# Substitutions in a minibinder against a Leucothrix pacifica DUF4116 protein

The site on the DUF4116 domain-containing protein from Leucothrix pacifica posed a mixed chemical problem. Exposed aromatic rings lay among acidic side chains, so a binder had to cover nonpolar surface while accommodating charges that are costly to remove from water.

Target sequence: MAAVTTYGPSLEYADDSLKKDKDIVMTAVAQSGEALEYADLSLRGDLEVVLTAVDDSTSAFQYASESLRTDKESTLKVTKEEPLSMAFASDELKKDKNFVLEVLDQSWDSYGAFQHVDHSLKSDEEVVLKAIDSSSSAFKYADSSLSRP

Starting binder, 87 residues: SLLEVAMKYNISAEELDLAIRTVYALGRLYKKSGYTSDEVKEAVKEIKEDLVSFIEAYREAGGGPEALYLALDELIAKHKAKIAARQ

Computed backbone of the complex, before any changes:
Amino acid sequence: MAAVTTYGPSLEYADDSLKKDKDIVMTAVAQSGEALEYADLSLRGDLEVVLTAVDDSTSAFQYASESLRTDKESTLKVTKEEPLSMAFASDELKKDKNFVLEVLDQSWDSYGAFQHVDHSLKSDEEVVLKAIDSSSSAFKYADSSLSRP
Amino acid sequence: SLLEVAMKYNISAEELDLAIRTVYALGRLYKKSGYTSDEVKEAVKEIKEDLVSFIEAYREAGGGPEALYLALDELIAKHKAKIAARQ
């Protein structure tokens, strides 16, 4: 009990009832965002829990429920807080041009977010230009048809 | 912009990548220090502007290929100090 309260990775070994306790899970993911993996499915679908986890861990979004990772509004909020979470957005969202443009517009790390958009958008002039306006390194990842010396 | 400066002073793709990674590492340091995502976005904008200014200052003062690394050192020092002062 005390170990879960003070050290997030201990959530793995907690009783199943504790993995469903939002207060305990929130404490755990605040200390270690990777602890989201061990939360009950209902809490891995809870946006507040997921946002707390991604604030600590750049990869924690991979443990969020599929419903969150496919939901446009929820995924926008997550990627605003942690742009690298784009890696774990659904494939459909990664291909959604308008969604990607919104992510790049809001991003404090457009370089990190752009790395994870679908391949088809890396040759899209509007997407590439938006990423370049937000990050000069996006040029490195653009399709060669958009690259000029 | 940083890309324009890189072209003007022949900064290599590898050096530009280092510069950009440094910018966003500082952004993450702001984030870990309690800045909101909106504040971090503004800080990253300032970091990029500072980097461009430092590179130009060192190069226009007669500096050579080491100007980028001197600019990065100054950039890191400035923004770490700014973070420390908030506390």
């Amino acid at each position: 009990m005390a170990a879960v309260t003070t050290y997030g990775p201990s959530l793995e070994y907690a009783d199943d009832s504790l993995k469903k306790d939002k207060d305990i899970v929130m404490t755990a993911v605040a200390q270690s965002g990777e602890a989201l993996e061990y939360a009950d499915l209902s809490l891995r679908g809870d946006l507040e829990v997921v946002l707390t986890a991604v604030d600590d861990s750049t990869s924690a979004f991979q443990y969020a429920s599929e419903s969150l990772r496919t939901d446009k509004e929820s995924t926008l909020k997550v990627t605003k807080e942690e742009p690298l979470s784009m890696a774990f957005a659904s494939d459909e969202l990664k291909k959604d041009k308008n969604f990607v443009l919104e992510v790049l517009d809001q991003s404090w790390d457009s370089y990190g977010a752009f790395q994870h958009v679908d391949h088809s958008l890396k040759s899209d002039e509007e997407v590439v230009l938006k990423a370049i306006d937000s990050s000069s390194s996006a040029f490195k990842y653009a399709d060669s048809s958009l690259s000029r010396p | 912009s940083l890309l324009e400066v890189a072209m003007k002073y022949n900064i290599s793709a590898e050096e530009l990548d280092l510069a950009i990674r440094t910018v966003y590492a500082l952004g993450r340091l702001y984030k870990k220090s309690g800045y909101t995502s909106d504040e971090v976005k503004e800080a990253v904008k300032e970091i990029k502007e500072d980097l461009v200014s430092f590179i130009e200052a060192y190069r226009e003062a007669g500096g050579g290929p080491e100007a980028l690394y001197l600019a990065l050192d100054e950039l890191i020092a400035k923004h770490k100090a700014k973070i420390a002062a908030r506390q």

All structures and effects came from comparing computed models of the complex, and none was measured. Each design was made from, and compared with, the template, meaning the highest-ranked binder up to that point.

## The face opposite Trp108 and Tyr111

The first design had glycine in place of Tyr24, in the binder's second helix, and predicted affinity rose sharply. The tyrosine had rested against target Trp108, Asp109 and Tyr111, whereas glycine only grazed the first two. The binder shifted, bringing its Asp17 and Arg21 against target Tyr111 and its Ile20 against target Ile132. The bulky ring had probably kept the helix from settling closer. This design became the template.

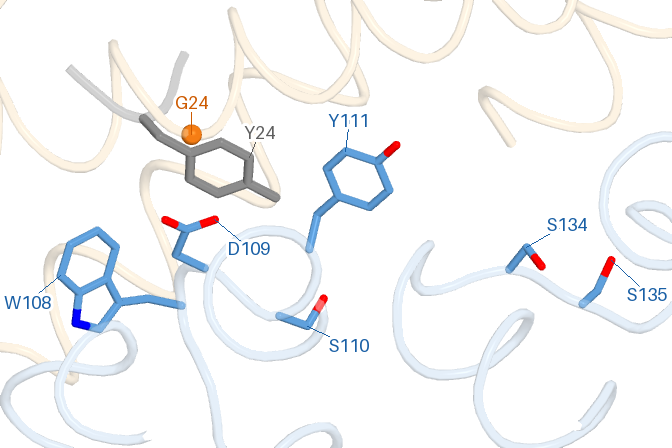
Glycine in place of Tyr24 near target Trp108, Asp109 and Tyr111, with the old side chain gray, the new residue orange and target residues blue. These views use one predicted model apiece and draw its polar contacts as dashes; the discussion ignores those that don't recur across predictions.

Alanine in place of Ser37, in the third helix, ranked lower. Alanine still touched target Glu81 but had no hydroxyl to keep serine's hydrogen bond to it. Binder Asp17 also lost its packing against target Tyr111, and either loss may have contributed.

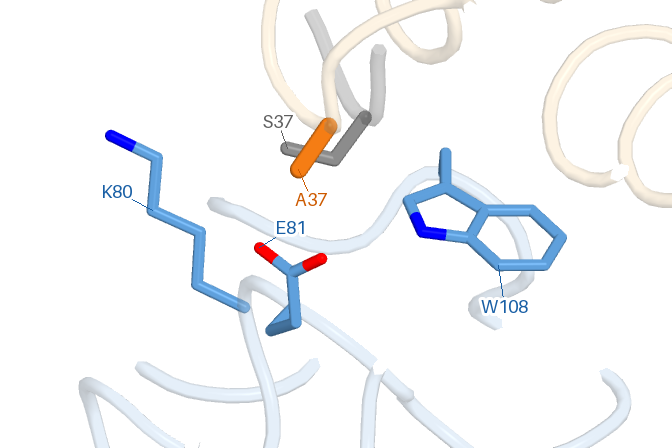
Alanine in place of Ser37, with target Lys80, Glu81 and Trp108.

With methionine in place of Ser12, in a binder loop, predicted affinity fell steeply. Neither residue made steady contact with the target, but the binder moved, and its Asp17 and Arg21 stopped packing on target Tyr111. The effect was presumably indirect, perhaps through the loop's influence on the second helix.

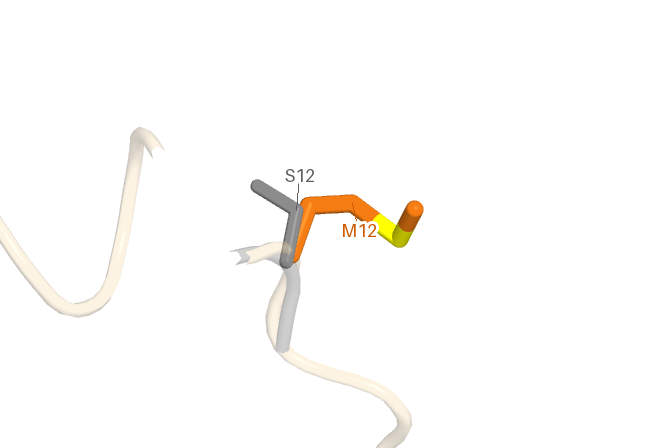
Methionine in place of Ser12, with the old binder overlaid on the new pose and no target residue near enough to show.

Asparagine in place of Asp17 ranked much lower. The neutral amide kept the hydrogen bond to target Tyr111, but both this position and binder Arg21 lost their packing on the ring. Binder Lys41 gained a hydrogen bond to the backbone of target Gln106. Aspartate's charge may have helped position Arg21, one helical turn away.

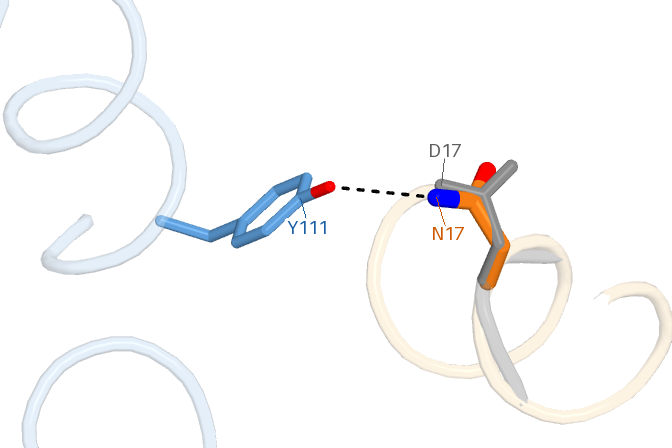
Asparagine in place of Asp17 beside target Tyr111, with the old binder overlaid on the new pose.

## The contact with Glu82

Asparagine in place of Arg28, in the second helix, lowered predicted affinity greatly. Arginine had formed a salt bridge with target Glu82 while lying against target Leu84 and Trp108. The variant could not be placed reliably, plausibly because a short, neutral side chain could fill neither role.

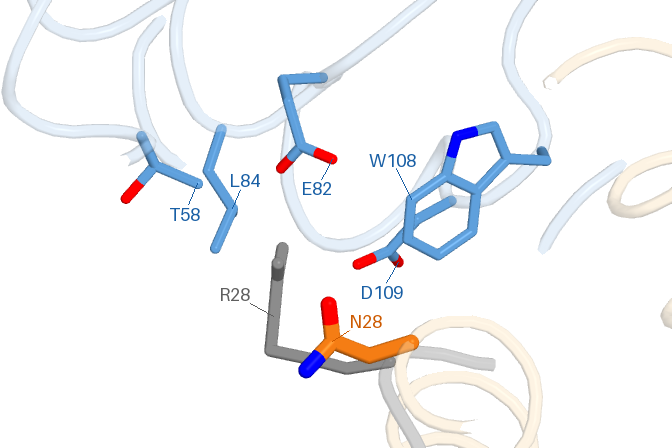
Asparagine in place of Arg28, with target Glu82, Leu84 and Trp108.

Lysine in place of Arg28 also ranked far lower, and its placement was uncertain. Positive charge alone therefore seemed insufficient. Arginine's flat guanidinium group can donate several hydrogen bonds and lie against an aromatic ring, a combination that lysine's amine reproduces poorly.

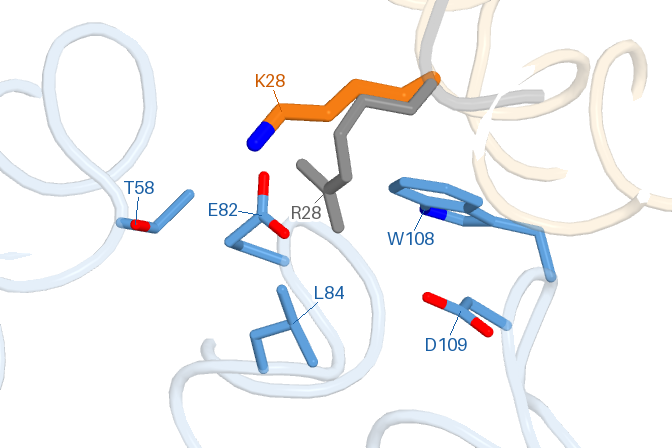
Lysine in place of Arg28, with target Glu82, Leu84 and Trp108.

Predicted affinity dropped heavily with glutamate in place of Arg28, again without a dependable model of the complex. Besides removing the guanidinium group, this substitution would have set a negative charge opposite target Glu82.

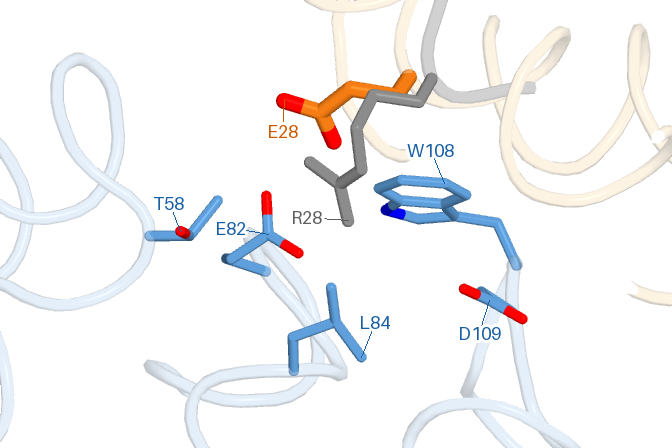
Glutamate in place of Arg28, with target Glu82, Leu84 and Trp108.

## The first and third helices and nearby positions

Asparagine in place of Leu3, in the first helix, ranked far below the template. Leucine had packed against target Ile132 and Ser134, and the variant had no well-defined position on the target. A polar amide was probably a poor cover for the nonpolar isoleucine.

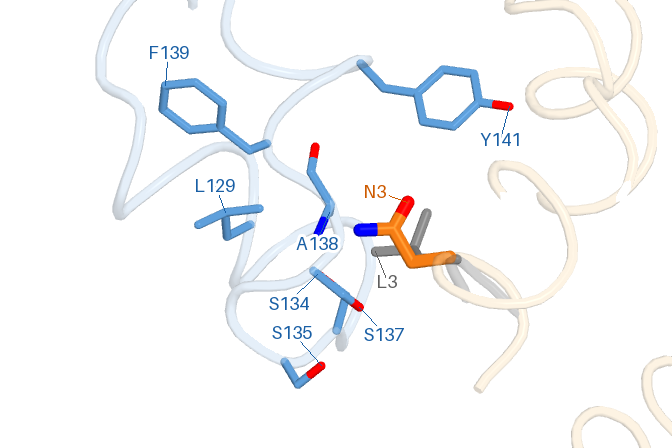
Asparagine in place of Leu3, overlaid on the earlier pose, with target Leu129, Ser134 and Tyr141.

Glutamate in place of Lys48, in the third helix, brought a large fall in predicted affinity. Lysine had formed a salt bridge with target Asp133. No reliable arrangement emerged for the variant, consistent with an attraction having become a repulsion.

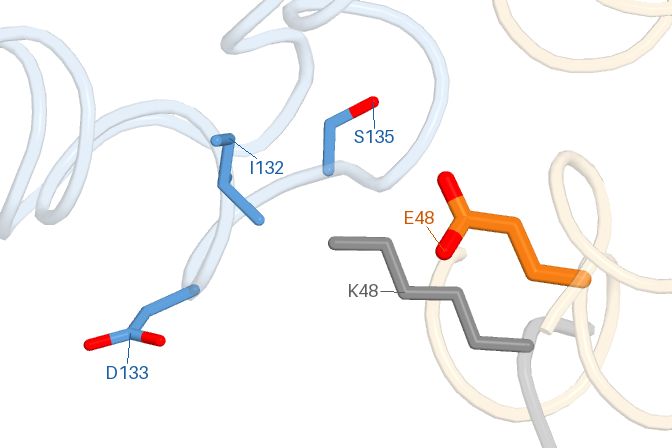
Glutamate in place of Lys48, with target Ile132, Asp133 and Ser135.

A design with glycine in place of Ser37 ranked much lower and could not be positioned with confidence. Like alanine, glycine lacked the hydroxyl that bonded to target Glu81. It also offered no side chain for packing and tends to loosen helices, which might explain the larger penalty.

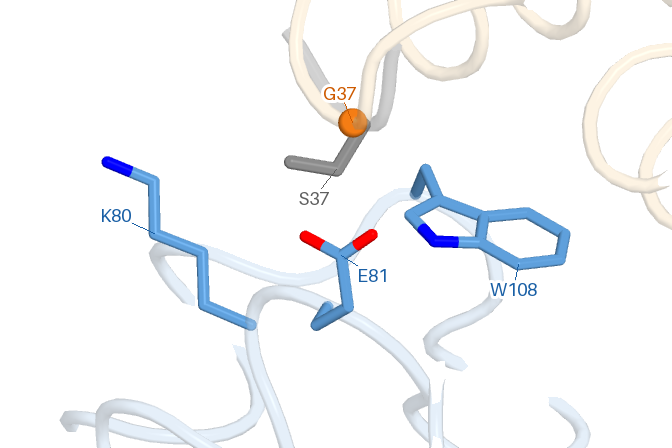
Glycine in place of Ser37, with target Lys80, Glu81 and Trp108.

Serine in place of Leu29, together with alanine in place of Ser37, raised predicted affinity. Position 29, in the second helix, made no steady target contact before or after. Ala37 gave up the hydrogen bond to target Glu81 and only brushed that residue, Lys80 and Trp108. Since Ala37 alone had ranked lower, Ser29 apparently mattered, by itself or in combination, although the contacts did not show how. Both substitutions entered the template.

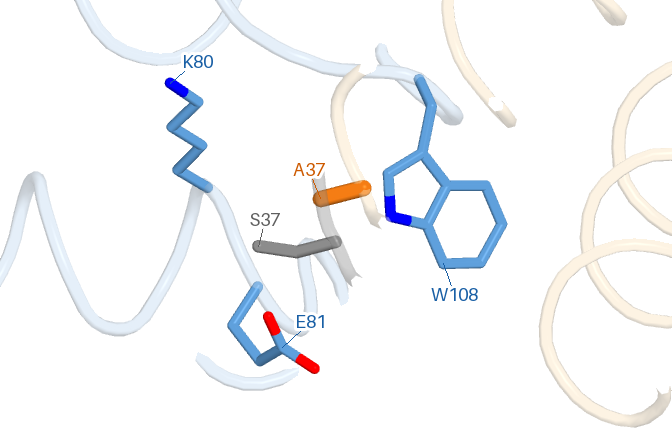
Alanine in place of Ser37 in the doubly substituted design, with target Lys80, Glu81 and Trp108.

Proline in place of Lys41, combined with glutamate in place of Lys48, ranked far lower and left the binder's position unresolved. In the template, Lys41 donated a hydrogen bond to the backbone of target Asp105 and lay along target Gln106 and Trp108, while Lys48 only skimmed target Ile132, Asp133 and Ser134. Proline could have disrupted the third helix, but Glu48 had already been costly in the previous template, so the loss could not be assigned to either.

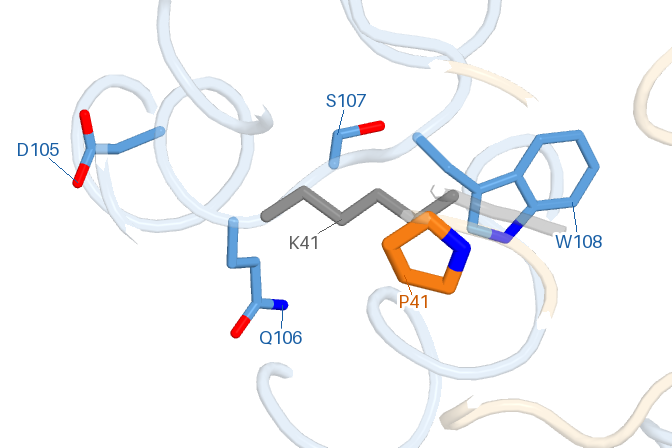
Proline in place of Lys41, with target Asp105, Gln106, Ser107 and Trp108.

With aspartate in place of Glu56, further along the third helix, predicted affinity fell. Neither side chain steadily touched the target. Binder Leu3 and Met7 gained contact with target Tyr141, while binder Asp17 lost its packing on target Tyr111. The contacts did not reveal why shortening this side chain had such effects.

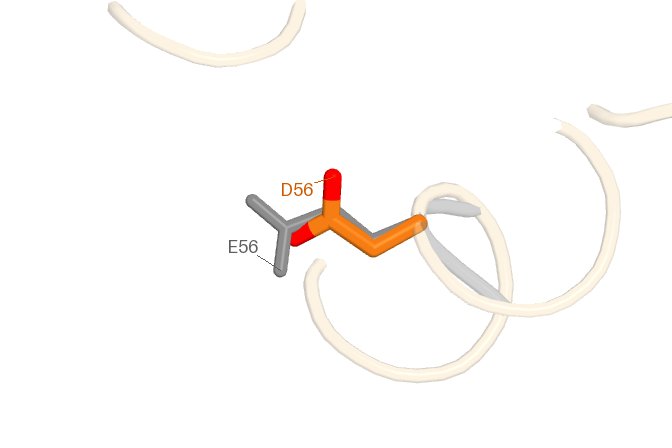
Aspartate in place of Glu56, with the old binder overlaid on the new pose and no target residue within range.

Isoleucine in place of Lys41 ranked much lower. It touched target Lys80 and Trp108, but lost the contact with target Gln106 and the hydrogen bond to the backbone of target Asp105. The binder shifted, and its Asp17 no longer packed on target Tyr111. This position seemed to need a long side chain ending in a hydrogen-bond donor, which neither isoleucine nor proline supplied.

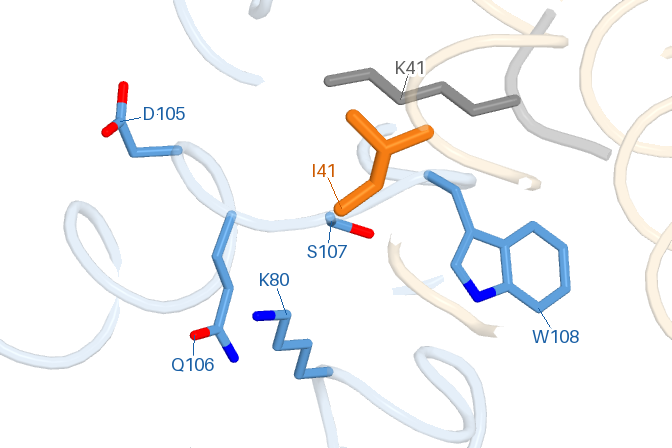
Isoleucine in place of Lys41, with target Lys80, Asp105, Gln106 and Trp108.

## Side chains around the aromatic rings

Methionine in place of Arg21, in the second helix, reduced predicted affinity sharply. Arginine had lain against target Tyr111, whereas methionine made no steady target contact. As the binder moved, its Asp17 lost both the hydrogen bond and the packing with that tyrosine, and its Ile20 left target Ile132. These neighboring contacts appeared to depend on one another.

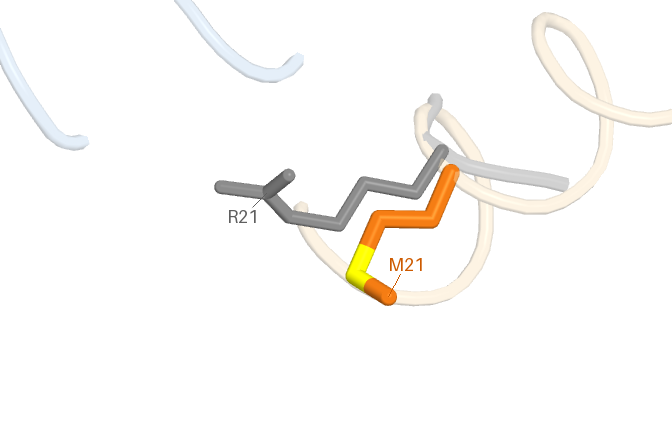
Methionine in place of Arg21, with the old binder overlaid on the new pose and no target residue close enough to draw.

Glutamate in place of Lys31, in the same helix, ranked far lower. Lysine had formed salt bridges with target Asp55 and Glu81 and rested on target Trp108. The variant found no convincing placement, probably because both acids would have repelled it.

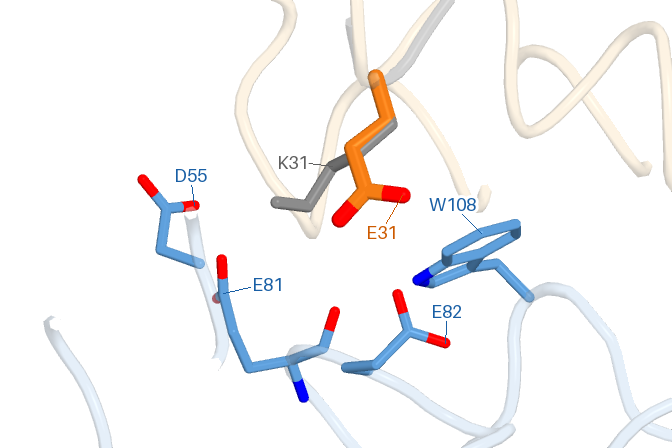
Glutamate in place of Lys31, overlaid on the earlier pose, with target Asp55, Glu81, Glu82 and Trp108.

A steep fall in predicted affinity followed when phenylalanine stood in place of Val40, in the third helix. Valine had packed against target Trp108, and the variant's position was uncertain. The larger ring may not have fitted beside the tryptophan.

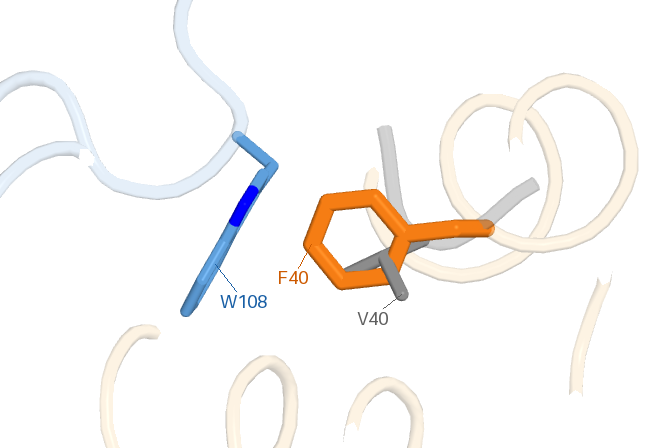
Phenylalanine in place of Val40, overlaid on the earlier pose, with target Trp108.

Leucine in place of Ile20, in the second helix, ranked higher. It kept the same partners, target Tyr111 and Ile132, while contacts formed elsewhere. Binder Leu3 met target Tyr141, binder Leu16 met target Leu146, and binder Lys32 donated a hydrogen bond to the backbone of target Asp56. Moving the side chain's branch outward may have improved the fit. The substitution was retained.

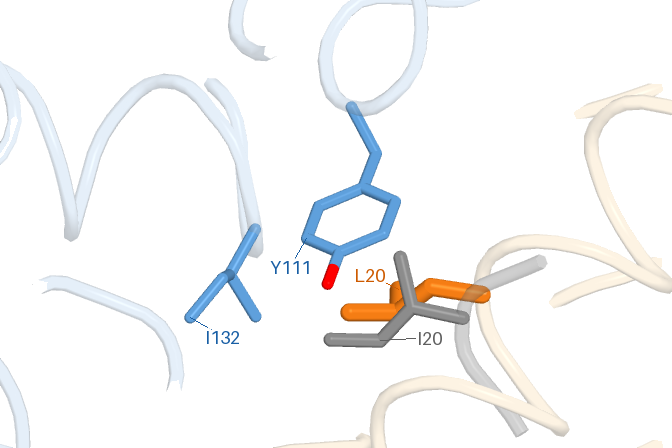
Leucine in place of Ile20, with target Tyr111 and Ile132.

## What the predictions favored

That design, carrying Leu20, Gly24, Ser29 and Ala37, was the best overall. It ranked far above the starting binder, and its interface was predicted with confidence.

Final sequence: SLLEVAMKYNISAEELDLALRTVGALGRSYKKSGYTADEVKEAVKEIKEDLVSFIEAYREAGGGPEALYLALDELIAKHKAKIAARQ

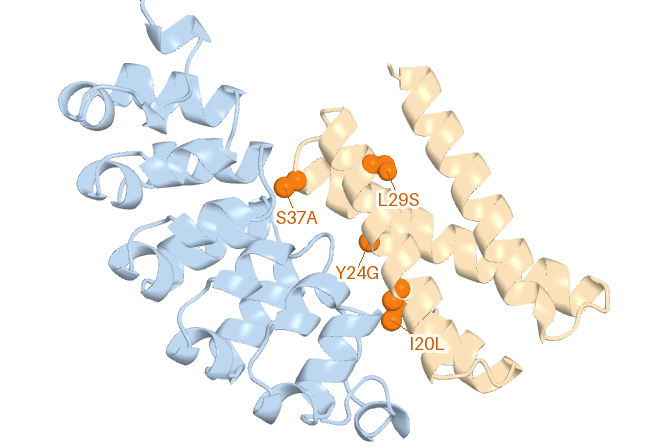
The final complex, with the target pale blue, the binder pale orange and side chains that differ from the start as orange spheres.

The predictions favored surrounding target Trp108 without crowding it, using glycine at binder position 24, compact valine at 40, and the long side chains of Arg28, Lys31 and Lys41. Those three also supplied polar contacts, with arginine specifically preferred opposite target Glu82, Lys31 meeting target Asp55, and Lys41 reaching the backbone of target Asp105. Binder Asp38 paired with target Lys80, but was never varied.

Around target Tyr111, the models favored binder Asp17 and Arg21 together, with leucines at binder positions 3 and 20 covering target Ile132. Alanine at 37 was favorable only alongside Ser29. The features to avoid were acids at binder positions 28, 31 and 48, aromatic bulk at 24 and 40, a polar amide at 3, glycine at 37, and loss of the hydrogen-bond donor at 41. Even positions outside the interface, such as 12 and 56, could not be changed freely without lowering predicted affinity.